Q: What surface does this nanobody cover on its target, V-type ATP synthase subunit F from Bacillota?

Target: MVHKIGVIGDKDSILPFKILGFDVFYAEDAASVRIIIPKLAEDNYGIIYLTEQLGALIPETIKRYDEKITPAIILIPNHLGVLNIGKNRIQENVEKAVGKNIL

Starting binder: EVQLVESGGGLVQPGRSLTLSCAASGSISDNDIMGWYRQAPGKQRELVAAILVSFTEYADSVKGRFTISRDNAKNSIYLQMNSLRPEDTALYYCARINIRDLSLAYWGQGTQVTVSS

A model of the two together, with the target as the first chain:
């Protein structure tokens, strides 16, 4: 059977994959990724692309899946790394303004 | 129109227990992370517990003391808080975050938990 491919990451990093028609899943913290990955494994995802910054937060989770046939977890560059020079310094003000409505 | 209504907050003594409830007005899907977050004055909002289907995650500071659960028939989630400490004092929010569509992110108004002698 053909296994599904998923992409996990923050909105800006995975938007290009969504536009190209990939099956995308939003996560911005380690806790979310730790519960999304086993859900996708149960849903027959054979390959999971994960942004490097999120992967760095969950090394034990990645190691756990290294021993399994599926899913294969593959790290991809975070698009925000290229664009974050100006955005990160303003981000704190945006989070205060909308903090209750954003994960 | 999804609404989230928290209840169960209050003033309690250290060492006691509380159960928070969050009722959703619409169905909770298999793509919805349901979670409890808290924010103390002067601090950033932090995750307390989250559940996606049957998979759970907890903040380190609450592991072993708090338990999140989900009742799909009632479209509700619960937070059982045992062995409460003064540092658990915060405004507790219920959240529903769709992992496929961030425009479907909803937050409750919050319920206050105060742990004091």
């Amino acid at each position: 059977m053909v296994h599904k491919i998923g992409v996990i990451g923050d909105k800006d990093s995975i938007l290009p994959f969504k536009i190209l028609g990939f099956d995308v899943f939003y996560a911005e913290d380690a806790a979310s990724v730790r519960i999304i990955i086993p859900k996708l494994a149960e849903d027959n995802y054979g390959i999971i692309y994960l942004t490097e910054q999120l992967g760095a937060l969950i090394p034990e989770t990645i190691k756990r899946y290294d021993e399994k046939i599926t899913p294969a977890i593959i790290l991809i560059p975070n698009h925000l790394g290229v664009l974050n020079i100006g955005k990160n310094r303003i981000q704190e003000n945006v989070e205060k303004a909308v903090g209750k409505n954003i994960l | 129109e999804v609404q989230l209504v928290e209840s169960g907050g209050g003033l309690v003594q250290p060492g006691r227990s509380l159960t928070l409830s969050c009722a959703a007005s619409g169905s909770i899907s298999d793509n919805d992370i349901m979670g409890w977050y808290r924010q103390a004055p002067g601090k950033q909002r932090e995750l307390v517990a989250a559940i996606l289907v049957s998979f759970t995650e907890y903040a380190d500071s609450v592991k072993g003391r708090f338990t999140i659960s989900r009742d799909n028939a009632k479209n509700s989630i619960y937070l059982q808080m045992n062995s409460l400490r003064p540092e658990d004092t915060a405004l507790y929010y219920c959240a529903r975050i769709n992992i496929r569509d961030l425009s479907l992110a909803y937050w409750g108004q919050g319920t206050q938990v105060t742990v004091s002698s």

A: It covers a helix bearing the target's Arg34, Ile35, Ile36 and Lys39, and a neighbouring strand from Val24 to Tyr26. CDR1 and CDR2 meet the helix, while CDR3 follows the strand. Numbering is sequential along each chain, not by an antibody scheme. Every structure and outcome here comes from computation rather than experiment.

Q: What would you anticipate from aspartate in place of the binder's Glu57, with arginine in place of Ala105?

A: A large predicted decline. Glu57 in CDR2 rests against the target's Ala31, Arg34 and Ile35, while Ala105 in CDR3 has no steady contact. The variant has no reliable pose, and this trial cannot separate the substitutions.

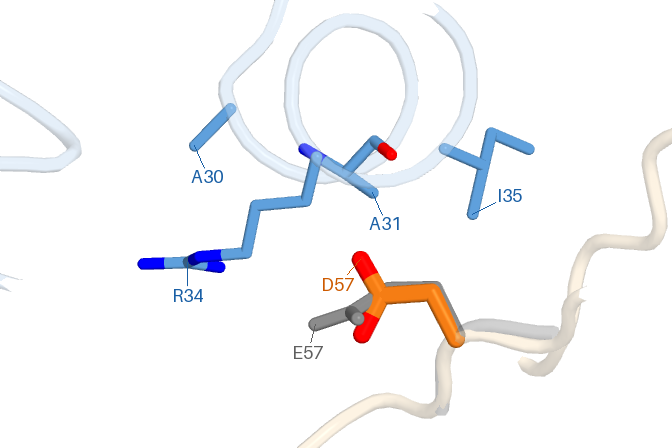
Aspartate (orange) in place of Glu57 (gray), overlaid on the earlier pose beside target Ala31, Arg34 and Ile35 (blue). Dashes in these pictures mark polar contacts in a single prediction; a bond that most other predictions lack is treated as absent in the text.

Q: What's the verdict on tyrosine in place of Leu52?

A: Unfavorable: far weaker predicted binding. This CDR2 leucine nestles against the target's Ile35, Ile36 and Lys39. Tyrosine leaves the pose uncertain, perhaps because its ring is too bulky there.

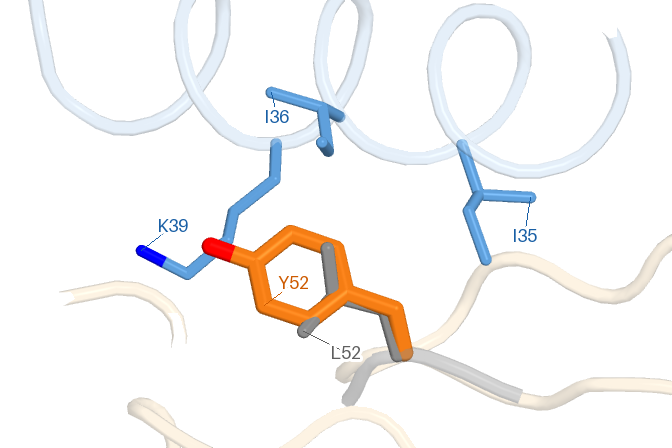
Tyrosine in place of Leu52, overlaid on the earlier pose near target Ile35, Ile36 and Lys39.

Q: How does binding change with serine in place of Asp30 and aspartate in place of Glu57?

A: It erodes sharply in the prediction, with no dependable pose. Asp30 in CDR1 only grazes the target's Lys39, so suspicion falls on position 57, though both changed together.

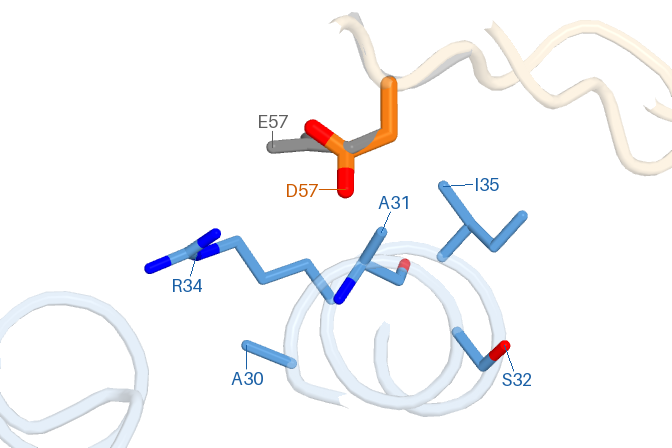
Aspartate in place of Glu57, overlaid near target Ala31, Ser32, Arg34 and Ile35.

Q: Would aspartate in place of Glu57 be an upgrade alone?

A: No, a large predicted downgrade. The charge stays, but the side chain is one carbon shorter and the pose becomes uncertain. In this design, glutamate's reach along the target helix may matter.

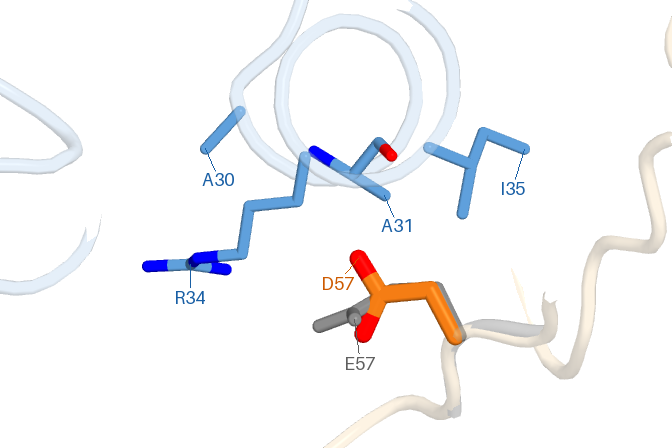
Aspartate in place of Glu57, overlaid near target Ala31, Arg34 and Ile35.

Q: How is recognition affected by aspartate in place of Asn31 plus tryptophan in place of Ile99?

A: Predicted recognition suffers badly. Asn31 in CDR1 hydrogen-bonds to the target's Lys39. Ile99 in CDR3 touches target Phe25 and Ile36 and shares a backbone hydrogen bond with target Tyr26. The variant cannot be placed confidently, and either substitution could be responsible.

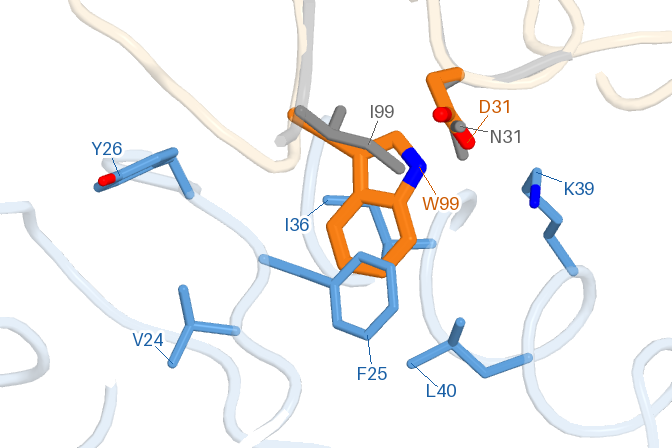
Tryptophan in place of Ile99 and aspartate in place of Asn31, overlaid near target Phe25, Ile36 and Lys39.

Q: What would you expect from just tyrosine in place of Ile99?

A: A steep predicted decline, with no settled pose. Isoleucine sits where the target's strand and helix meet, and a large ring might disturb the backbone pairing there.

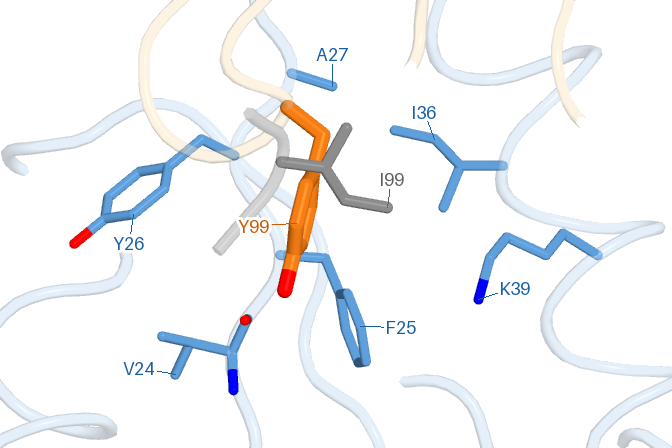
Tyrosine in place of Ile99, overlaid near target Phe25, Tyr26 and Ile36.

Q: What's the verdict on asparagine in place of Arg100 with phenylalanine in place of Leu102?

A: Much weaker modelled binding. In CDR3, Arg100 forms a salt bridge with target Asp23, hydrogen-bonds to the backbone of target Val24 and leans on target Phe25. Leu102 meets the target's Tyr26. No trustworthy pose remains, and lost charge cannot be disentangled from added bulk.

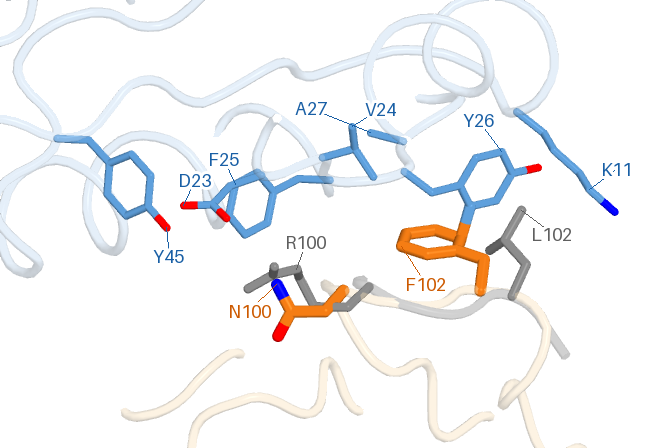
Asparagine in place of Arg100 and phenylalanine in place of Leu102, near target Asp23, Phe25 and Tyr26.

Q: Briefly, what does proline in place of Asn31 do?

A: It greatly erodes predicted binding and leaves the pose unresolved. Proline lacks the amide side chain of asparagine, which hydrogen-bonds to the target's Lys39, and it may also distort CDR1.

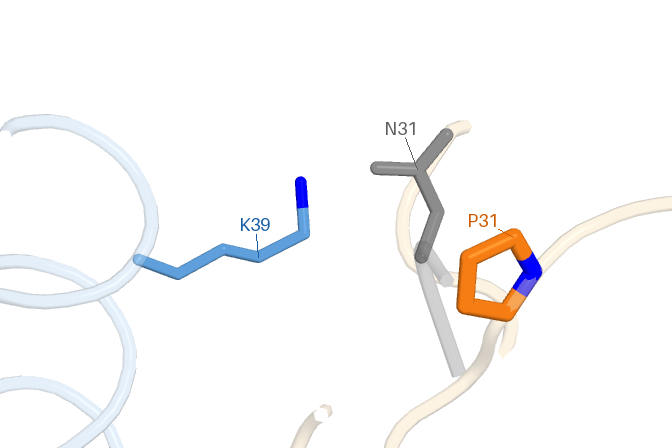
Proline in place of Asn31, overlaid near target Lys39.

Q: Suppose someone puts tyrosine in place of Phe55. Is that an upgrade?

A: No, a predicted downgrade. This CDR2 phenylalanine lies against the target's Ile35, Pro38, Lys39 and Glu42. Tyrosine keeps the packing except at Glu42, where it hydrogen-bonds instead. However, the binder's Val53 loses contact with target Lys39, which may outweigh the new bond.

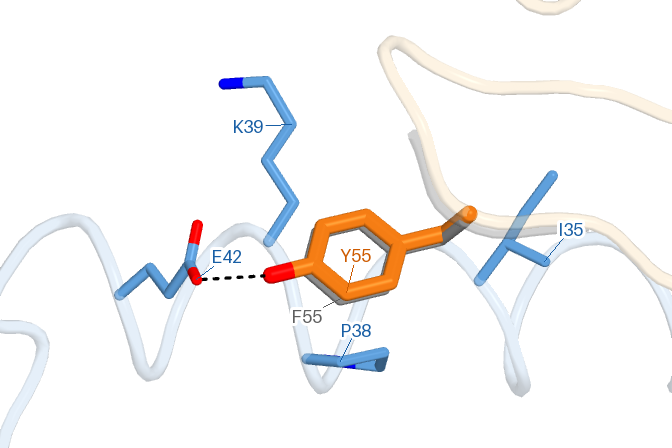
Tyrosine in place of Phe55, near target Ile35, Pro38, Lys39 and Glu42.

Q: How does proline in place of Phe55 affect recognition?

A: Modelled recognition suffers greatly, and no convincing pose emerges. Proline removes the broad aromatic face covering the target helix and restricts the backbone; either could explain it.

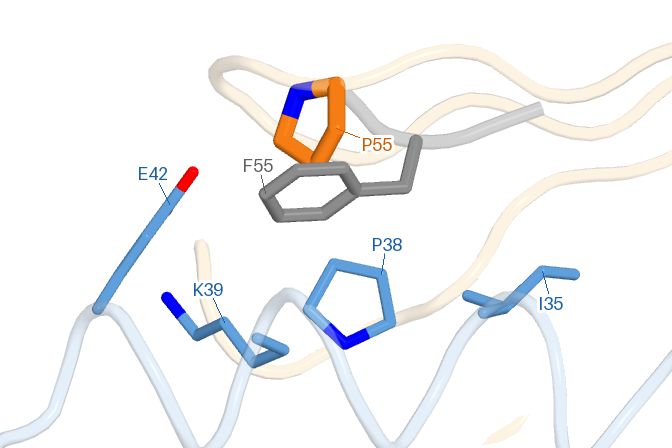
Proline in place of Phe55, near target Ile35, Pro38, Lys39 and Glu42.

Q: What would you anticipate from aspartate in place of Glu57 with proline in place of Leu102?

A: A large predicted improvement, so this variant replaces the start as the incumbent. Asp57 gives up target Ile35, keeps target Ala31 and Arg34, and gains a salt bridge with that arginine. Pro102 touches target Tyr26, as leucine does.

Since Asp57 alone fares badly, proline makes the difference alongside it, possibly by stiffening CDR3. The contacts don't explain this coupling, and proline is never tried here without Asp57.

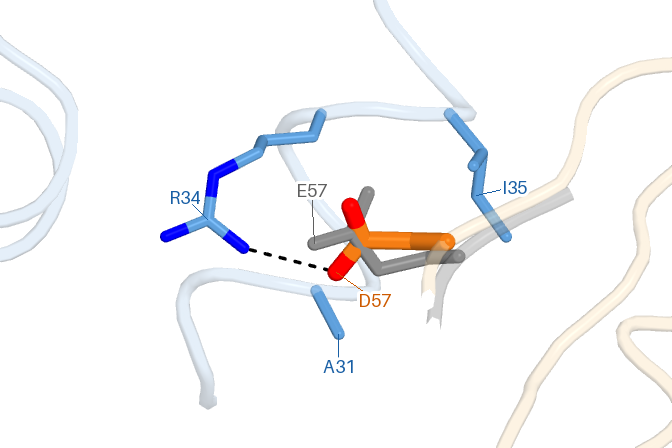
Aspartate in place of Glu57, near target Ala31, Arg34 and Ile35.

Q: With both substitutions carried forward, what's the verdict on serine in place of Asp57?

A: Far weaker predicted binding, with an uncertain pose. Neutral serine cannot keep the salt bridge to the target's Arg34, a likely reason.

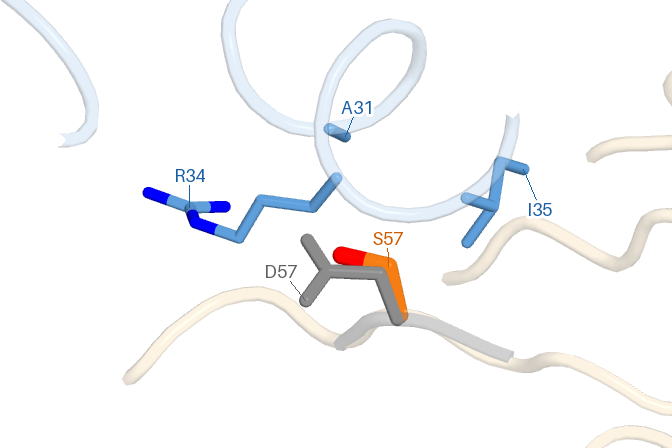
Serine in place of Asp57, overlaid near target Ala31, Arg34 and Ile35.

Q: How do valine in place of Ile33 and isoleucine in place of Phe55 change binding?

A: They erode it severely in the model. Ile33 in CDR1 touches the target's Ser32, Ile35 and Ile36, whereas valine reaches only Ile35. Ile55 misses target Glu42, and the binder's Asp57 loses target Ala31. The smaller side chains seem to underfill the interface, though neither is isolated.

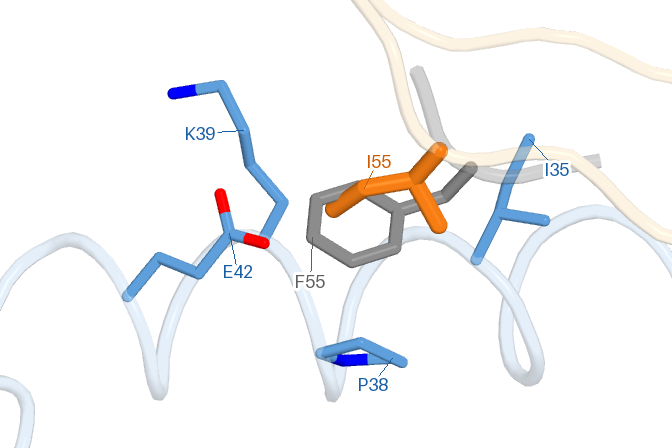
Isoleucine in place of Phe55, near target Ile35, Pro38, Lys39 and Glu42.

Q: Would arginine in place of Ile97 be an upgrade?

A: Yes, a predicted upgrade, and it joins the incumbent. Ile97 in CDR3 makes no lasting contact, while the longer arginine hydrogen-bonds to the backbone of the target's Tyr26. That plausibly adds an anchor on the strand.

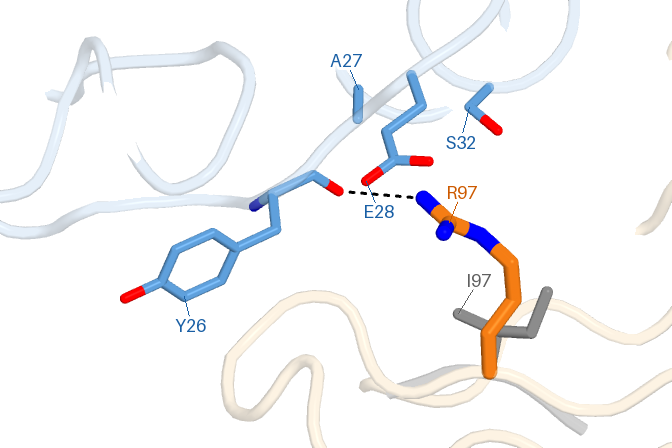
Arginine in place of Ile97, near target Tyr26, Ala27, Glu28 and Ser32.

Q: What happens to recognition with leucine in place of Asp57?

A: It is predicted to suffer heavily, with no reliable placement. Leucine offers hydrophobic packing but no charge to pair with the target's Arg34. As with serine, this suggests the acid matters.

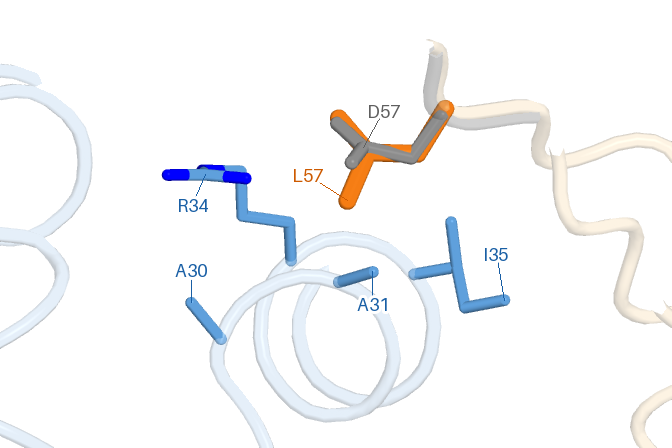
Leucine in place of Asp57, overlaid near target Ala31, Arg34 and Ile35.

Q: What would you expect from tyrosine in place of Phe55 in this incumbent?

A: Essentially no predicted change, so phenylalanine stays. Tyrosine keeps the target's Ile35, Pro38 and Lys39 but not Glu42. This time the binder's Val53 holds its contact, which may be why the same substitution is now tolerated.

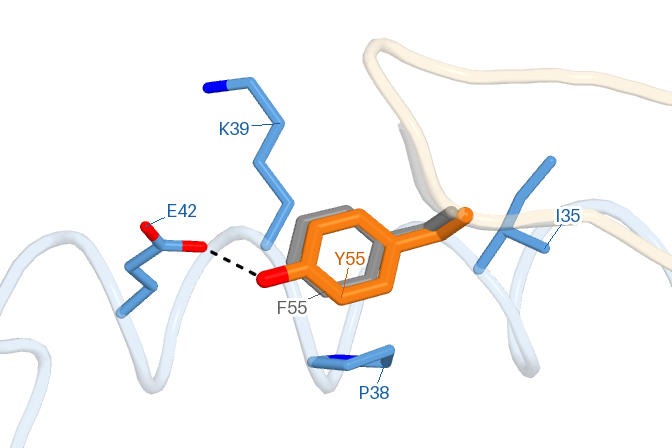
Tyrosine in place of Phe55, near target Ile35, Pro38, Lys39 and Glu42.

Q: What's the verdict on arginine in place of Phe55 with tyrosine in place of Ile99?

A: Unfavorable: much weaker computed binding, and no clear pose. A flexible, charged side chain replaces the ring on the target helix, and a bulky one arrives beside target Phe25 and Ile36. Tyr99 alone fares badly in the starting design, so arginine's share is unknown.

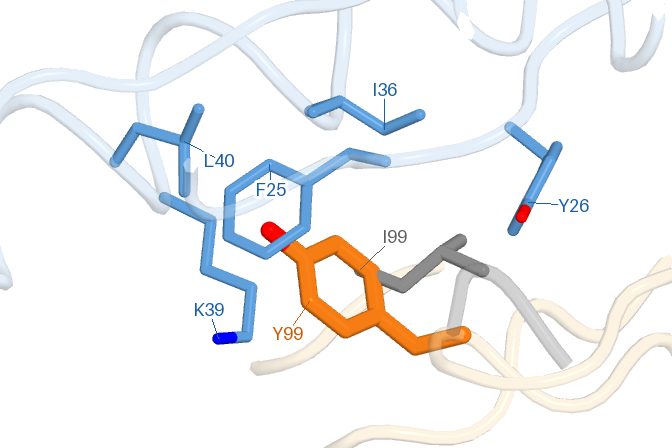
Tyrosine in place of Ile99, overlaid near target Phe25, Tyr26 and Ile36.

Q: Which design comes out best overall?

A: The one carrying Asp57, Arg97 and Pro102. It has a confidently modelled interface and is predicted to bind far better than the start.

Its sequence: EVQLVESGGGLVQPGRSLTLSCAASGSISDNDIMGWYRQAPGKQRELVAAILVSFTDYADSVKGRFTISRDNAKNSIYLQMNSLRPEDTALYYCARRNIRDPSLAYWGQGTQVTVSS

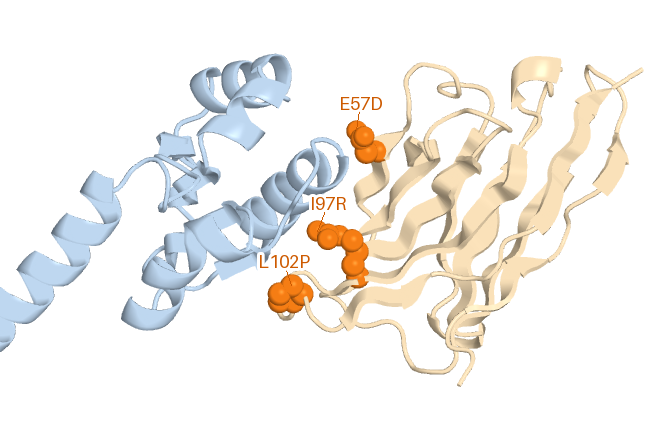
The final complex, with the target pale blue, the binder pale orange and the side chains that differ from the start as orange spheres.

Q: So what does this target want from a binder?

A: Along the helix, the predictions favor hydrophobic cover around the target's Ile35, Ile36 and Lys39, supplied by the binder's Ile33, Leu52, Val53 and an aromatic ring at 55, most dependably phenylalanine. They also favor an acid at binder position 57 facing target Arg34, with aspartate succeeding only alongside Pro102.

Along the strand, they favor hydrogen bonds to the target's backbone: from binder Arg97 and Ile99 to Tyr26, and from binder Arg100 to Val24. Ile99 and Arg100 also cover target Phe25, while Pro102 rests against target Lys11 and Tyr26.

In the binder, they disfavor large rings at 52 or 99, proline at 31 or 55, neutral replacements for Asp57, and shrinking 33 and 55 together. A substitution is best judged in context, since its predicted effect can shift with the rest of the design.